Nanobody mutants against a hemerythrin-like domain-containing protein

The target was a hemerythrin-like domain-containing protein from Rhodospirillales, possibly one domain of a longer chain.

Target sequence: MIEINFPPLDSDHRFLMAMLDELARAAREGADANLLEDQSLEVTASLESHFAKEERMLEECLDAKRGQHMARHAELLDSMSAMNGAVLSALGPVGAYERVMSFANELALEVAAFDLEAAPGILALQKS

Starting nanobody, numbered sequentially along the chain: QVQLVESGGGLVQAGGSLRLSCAASGYTSDILVTGWFRQAPGKEREGVAAMYTKSGSKLYADSVKGRFTISRDKGKNTVYLQMDSLKPEDTATYYCAASVRDPNGRSLRQWGQGTQVTVSS

Modelled complex:
Amino acid sequence: MIEINFPPLDSDHRFLMAMLDELARAAREGADANLLEDQSLEVTASLESHFAKEERMLEECLDAKRGQHMARHAELLDSMSAMNGAVLSALGPVGAYERVMSFANELALEVAAFDLEAAPGILALQKS
Amino acid sequence: QVQLVESGGGLVQAGGSLRLSCAASGYTSDILVTGWFRQAPGKEREGVAAMYTKSGSKLYADSVKGRFTISRDKGKNTVYLQMDSLKPEDTATYYCAASVRDPNGRSLRQWGQGTQVTVSS
């Protein structure tokens, strides 16, 4: 049976979404700025690590759109880093929740683009 | 710096249980998050569970939800991973990791040496 998703990175994506869900939940419940900062820092570090894995794989397969993916990764990292504890606290519970969920949607779009554009070529090189 | 020491790995039958421990020492007041990662041969290291130090909030990978529980010793720098209903797919080297705030306010990840968990069918 041929695998049609990308299992090596699917767990990263699900864990990142769980981390974003927890950040959104904490913000909605009115967590203080220091607690939101700790969670924001951990999401940022995990996203950096995840994108480094993707960019290594894109380079190894010489993907034709790797520059576009790397540019989207940089934009997402900048957006994530801007959602620090002070910013999220200042937006208030509803505004912070919406900002985190908006980011999560943007990340999901890049994940879908990566799956459509890059994952087939990477899987062909790795063989299952 | 922070030092992490894992223990509790071993061989267990499918459906069985194990409890991993991660003892932290050093500048432990800088730890933001403690968690568990695992890596099977030929696979990328993946997150399993994490616990935020201040809030106590817990996160789990979907593949382990309902089977694994992260917890900590009250007042101590030890974090546990209780692994129940183990499957052969859980076979991996398990690493404790801590995210530590550096002097510039950034987060740096520190790793333990790893402990082997083998689940036989």
């Amino acid at each position: 049976m041929i695998e049609i998703n990308f299992p090596p990175l699917d767990s990263d994506h699900r864990f990142l979404m769980a981390m974003l869900d927890e950040l959104a939940r904490a913000a909605r419940e009115g967590a203080d700025a220091n607690l939101l900062e700790d969670q924001s820092l951990e999401v940022t570090a995990s996203l950096e690590s995840h994108f480094a894995k993707e960019e290594r794989m894109l380079e190894e397969c010489l993907d034709a759109k790797r520059g576009q993916h790397m540019a989207r990764h940089a934009e997402l990292l900048d957006s994530m880093s801007a959602m620090n504890g002070a910013v999220l606290s200042a937006l208030g519970p509803v505004g912070a929740y919406e900002r985190v969920m908006s980011f999560a949607n943007e990340l999901a779009l890049e994940v879908a683009a990566f799956d459509l554009e890059a994952a087939p070529g990477i899987l062909a090189l790795q063989k299952s | 710096q922070v030092q992490l020491v894992e223990s509790g790995g071993g061989l267990v039958q499918a459906g069985g249980s194990l409890r991993l421990s991660c003892a932290a020492s050093g500048y432990t007041s800088d730890i933001l998050v403690t968690g568990w990662f695992r890596q099977a041969p030929g696979k990328e290291r993946e997150g399993v569970a994490a616990m935020y130090t201040k809030s106590g909030s817990k996160l789990y990978a979907d593949s382990v939800k309902g089977r694994f529980t992260i917890s900590r010793d009250k007042g101590k720098n030890t974090v546990y991973l209780q692994m129940d209903s183990l499957k052969p797919e859980d076979t991996a080297t398990y690493y404790c990791a801590a995210s530590v705030r550096d002097p510039n306010g950034r987060s740096l990840r520190q790793w333990g040496q790893g402990t082997q968990v083998t689940v036989s069918s």

Computation alone judged whether each mutation strengthened, weakened or preserved binding, and the structures were likewise modeled, not measured.

1. The first mutant carried L59M in CDR2 of the starting nanobody. Leu59 had sat against the target's Phe15, Met19 and Glu22. Incorporating L59M was predicted to reduce affinity greatly, so the starting design remained the running best. The model did not settle on a reliable placement for the mutant. Met is also nonpolar, so polarity does not explain the loss; its longer, more flexible chain may have suited the site less well.

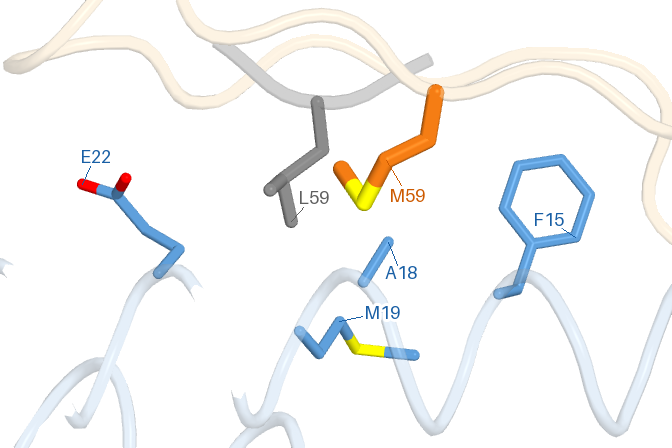
L59M with the target's Phe15, Ala18, Met19 and Glu22; the old side chain is gray, the new one orange and the target's residues blue. The close-ups each come from a single predicted structure, whose polar contacts are dashed; the text follows the consensus of the predictions, so the two can differ.

2. The next mutation was S99Y, in CDR3. Ser99 had made a hydrogen bond to the target's Glu42. Upon S99Y, the complex with the target was predicted to form far less readily, and Ser99 was kept. No dependable pose emerged, so there were no new contacts to read. Perhaps a large aromatic ring with a polar end was a poor substitute for a small hydroxyl here.

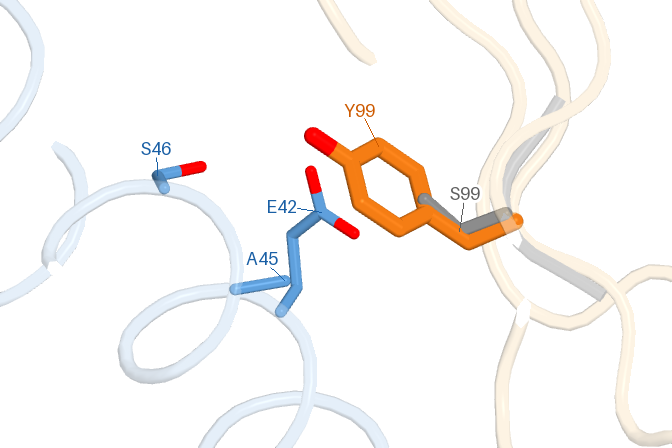
S99Y laid onto the earlier design's pose, with the target's Glu42, Ala45 and Ser46.

3. The same position was then changed by S99D, again replacing the Ser that hydrogen-bonded to the target's Glu42. The modeling suggested that S99D, versus the running best, greatly loosened binding to the target, and the mutation was dropped. The placement was too uncertain to give contacts. A likely reason is charge: Asp would bring a second negative group close to Glu42.

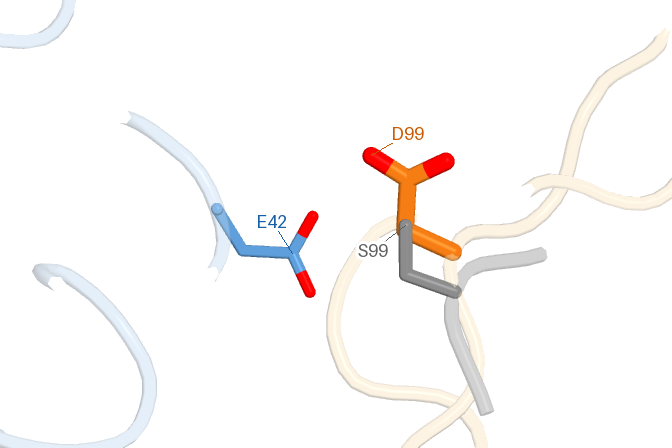
S99D beside the target's Glu42.

4. L59G returned to CDR2, where Leu59 of the running best still lay against the target's Phe15, Met19 and Glu22. L59G probably impaired binding severely, by the model's estimate, and Leu59 stayed. Again the predicted pose could not be trusted. Gly has no side chain, so the nonpolar contact Leu had supplied was presumably lost.

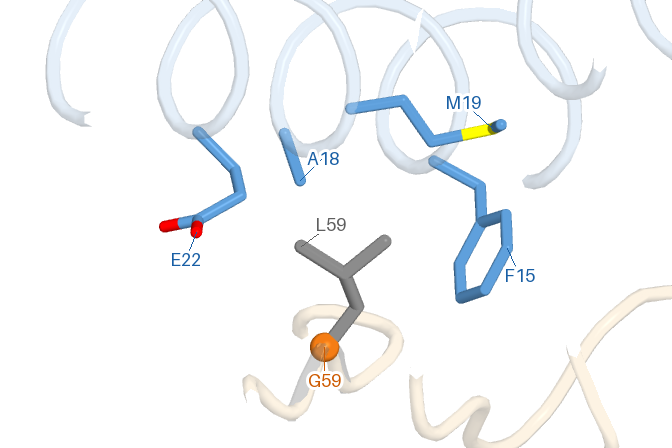
L59G laid onto the earlier design's pose, with the target's Phe15, Ala18, Met19 and Glu22.

5. S99H put an imidazole ring in CDR3 in place of the Ser that hydrogen-bonded to the target's Glu42. Seemingly, the S99H variant's predicted affinity for the target, compared with that of the running best, was much lower, and the design went forward unchanged. The model offered no firm position for His99. His can form hydrogen bonds, so that ability alone was apparently not enough; the contacts do not show why.

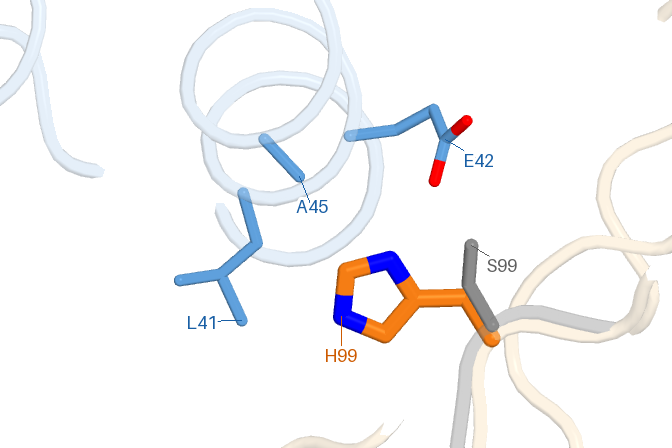
S99H laid onto the earlier design's pose, with the target's Leu41, Glu42 and Ala45.

6. Y52L changed another CDR2 residue. Tyr52 had rested against the target's Gln39 and Glu42. Incorporating Y52L was predicted to reduce affinity greatly, and Tyr52 was retained. The mutant's pose was unreliable, leaving its contacts unknown. Leu is nonpolar but lacks the broad aromatic ring and hydroxyl of Tyr, which may have mattered beside these two polar residues.

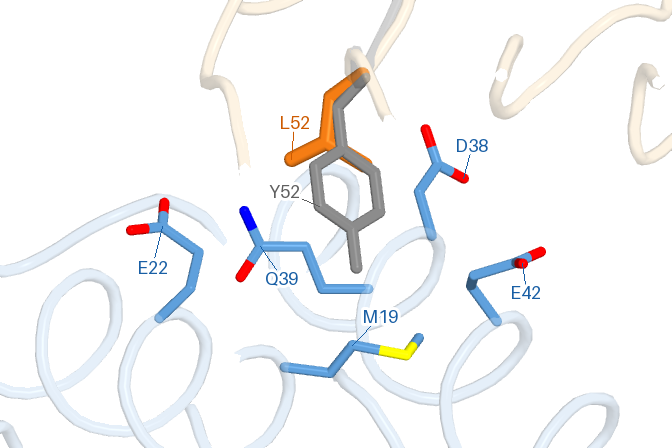
Y52L laid onto the earlier design's pose, with the target's Met19, Glu22, Asp38, Gln39 and Glu42.

7. Y52H tried a different ring at the position that touched the target's Gln39 and Glu42. Upon Y52H, the complex with the target was predicted to form far less readily, so Tyr52 stayed once more. No binding mode was modeled with confidence. His is aromatic but smaller and more polar than Tyr, so it may have covered less of the surface.

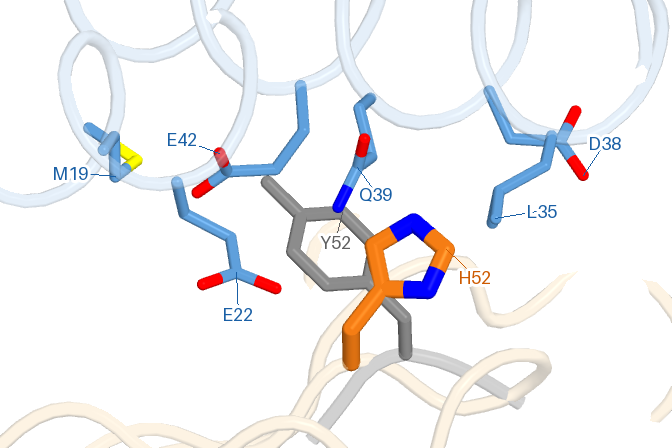
Y52H with the target's Met19, Glu22, Leu35, Asp38, Gln39 and Glu42.

8. V33S moved to CDR1, where Val33 had lain against the target's Glu42. The modeled complex suggested that V33S, versus the running best, tightened binding to the target, and this mutant became the running best. Ser33 formed a hydrogen bond to Glu42. A small polar side chain probably suited the charged Glu better than the nonpolar Val did.

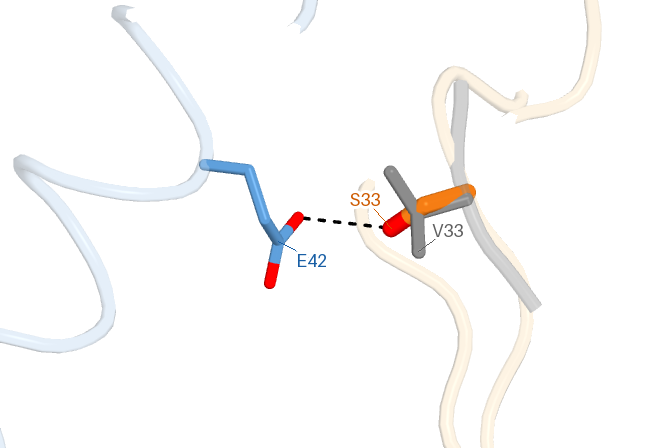
V33S beside the target's Glu42.

9. With Ser33 in place, R106G altered CDR3. Arg106 had formed a salt bridge with the target's Glu48. R106G probably impaired binding severely, according to the prediction, and Arg106 was restored. Gly106 made only slight contact with the target's Leu41. Elsewhere, the binder's Ser107 lost its contact with Leu41, while its Glu44 gained one with Pro8. Losing the positive charge opposite Glu48 is the likeliest cause.

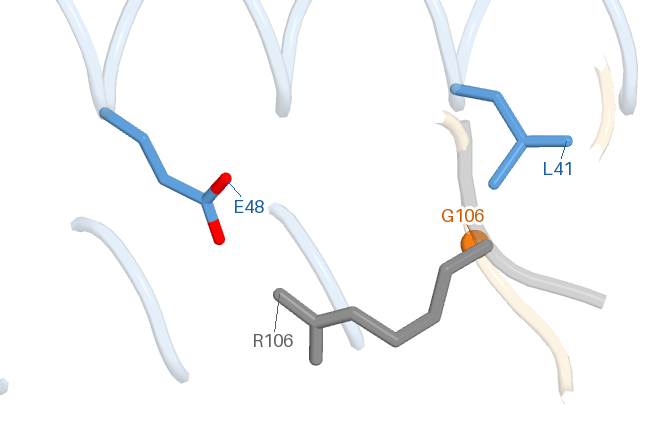
R106G with the target's Leu41 and Glu48.

10. S99R placed a long, positive side chain where Ser99 still hydrogen-bonded to the target's Glu42. Seemingly, the S99R variant's predicted affinity for the target, compared with that of the running best, was much lower; Ser33 was kept and Arg99 was not. The model gave no pose worth interpreting. Opposite charge might have been expected to favor Arg near Glu42, so the result remains unexplained.

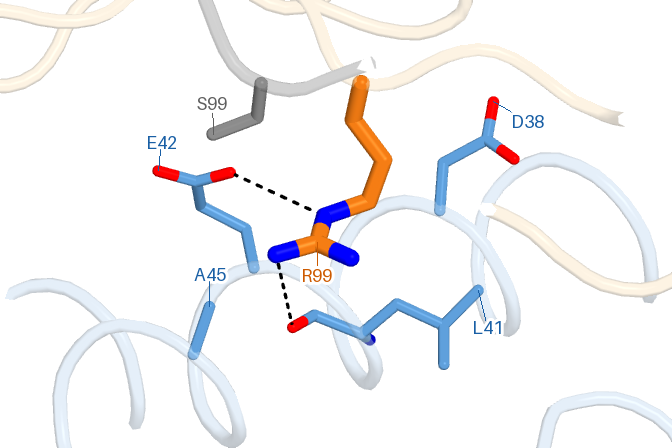
S99R with the target's Asp38, Leu41, Glu42 and Ala45.

11. S33D tested the newly adopted Ser33, which hydrogen-bonded to the target's Glu42. Incorporating S33D was predicted to reduce affinity greatly, and Ser33 held its place. The mutant's arrangement at the interface was left unresolved. Repulsion between two negative side chains, Asp33 and Glu42, is a plausible reason.

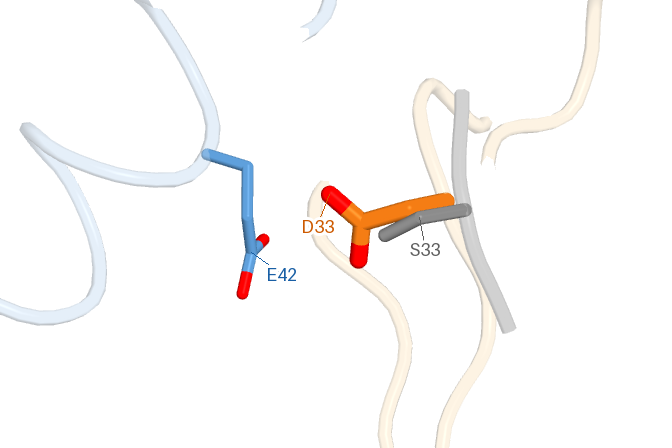
S33D beside the target's Glu42.

12. L32I changed the neighboring CDR1 residue. In the running best, Leu32 touched the target's Asp38 and Leu41. Upon L32I, the complex with the target was predicted to form more readily, and Ile32 joined Ser33 in the running best. Ile32 touched the same two residues, so the contact list does not explain the gain. The side chain stayed nonpolar, and its different branching may have fitted slightly better.

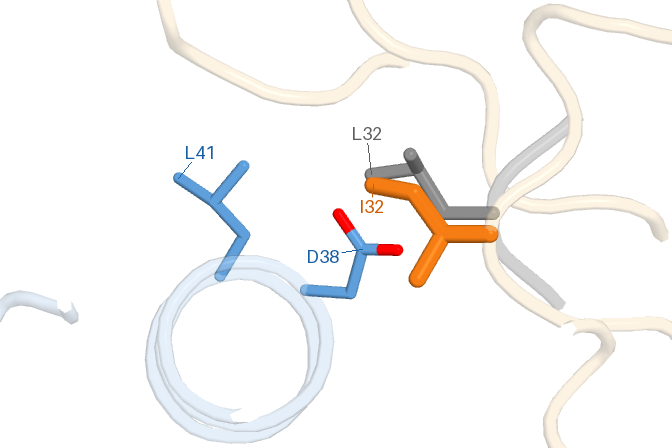
L32I with the target's Asp38 and Leu41.

13. S99L came next, on the background of Ile32 and Ser33. Ser99 was still hydrogen-bonded to the target's Glu42. The modeled complex suggested that S99L, versus the running best, tightened binding to the target, and Leu99 was carried forward. The hydrogen bond was gone, but Leu99 lay against Leu41, Glu42 and Ala45. Nonpolar contact with Leu41 and Ala45 probably more than made up for it.

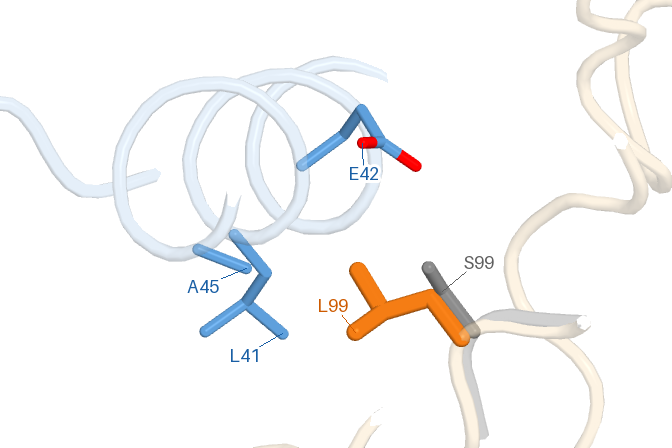
S99L with the target's Leu41, Glu42 and Ala45.

14. R101K replaced one positive CDR3 residue with another. Arg101 had formed a salt bridge with the target's Asp38. R101K probably made little or no difference to binding, by prediction, and the running best kept Arg101. Lys101 touched Leu41 and no longer paired with Asp38. The new contact, along with the retained positive charge near an acidic surface, may have offset the lost salt bridge.

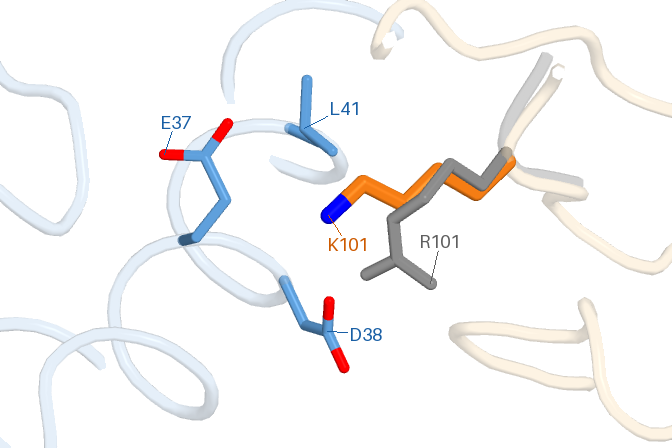
R101K with the target's Glu37, Asp38 and Leu41.

15. S33L returned to CDR1, replacing the Ser that hydrogen-bonded to the target's Glu42. Seemingly, the S33L variant's predicted affinity for the target, compared with that of the running best, was much lower, and Ser33 was retained. Leu33 still lay against Glu42 but without the hydrogen bond, and the binder's Glu46 lost its packing contact with Ser11. A nonpolar side chain probably answered Glu42 poorly.

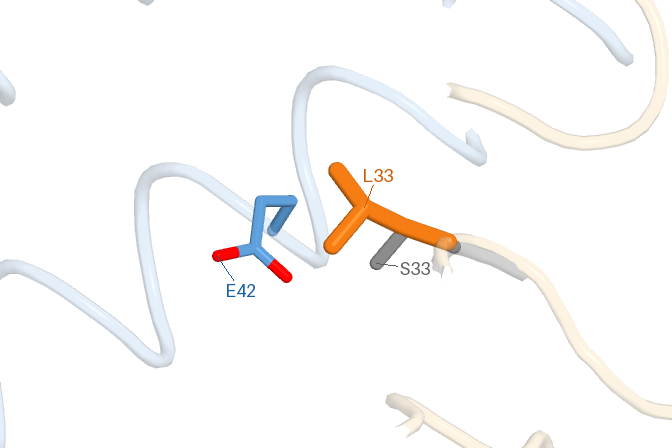
S33L beside the target's Glu42.

The overall best was therefore the mutant combining V33S, L32I and S99L, predicted to bind far better than the starting nanobody.

Final nanobody: QVQLVESGGGLVQAGGSLRLSCAASGYTSDIISTGWFRQAPGKEREGVAAMYTKSGSKLYADSVKGRFTISRDKGKNTVYLQMDSLKPEDTATYYCAALVRDPNGRSLRQWGQGTQVTVSS

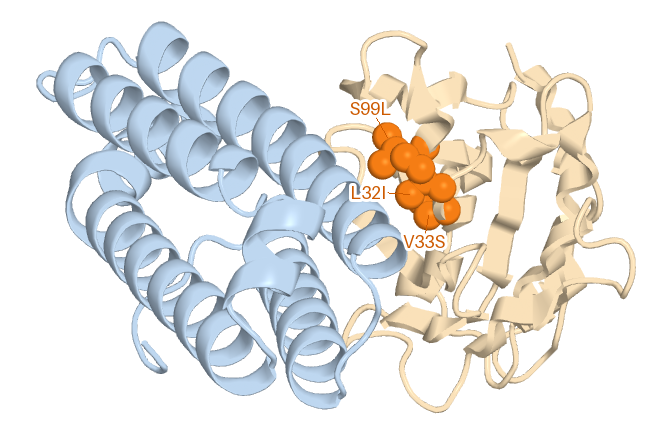
The whole final complex, with the target pale blue, the binder pale orange and the side chains that differ from the start shown as orange spheres.

For this target, the predictions favored a binder that matched a mixed surface, nonpolar in places and acidic in others. Position 33 favored small, polar, uncharged Ser against Glu42; Val was weaker, and Leu and Asp much weaker. Position 99 favored nonpolar Leu over Ser, while Tyr, His, Asp and Arg all fared badly. Position 32 favored Ile over Leu, for reasons the contacts left open. Leu59 and Tyr52 were best left alone, since even the mild change to Met at 59 was costly. Arg106 appeared to need its positive charge opposite Glu48, though only Gly was tried there. At 101, Arg and Lys were about equal. Lys54 and Arg109 also paired with acidic residues, Asp38 and Glu42, and framework Glu44 with Arg56, but these went untested. The main thing to avoid, on these predictions, was a negative side chain facing Glu42.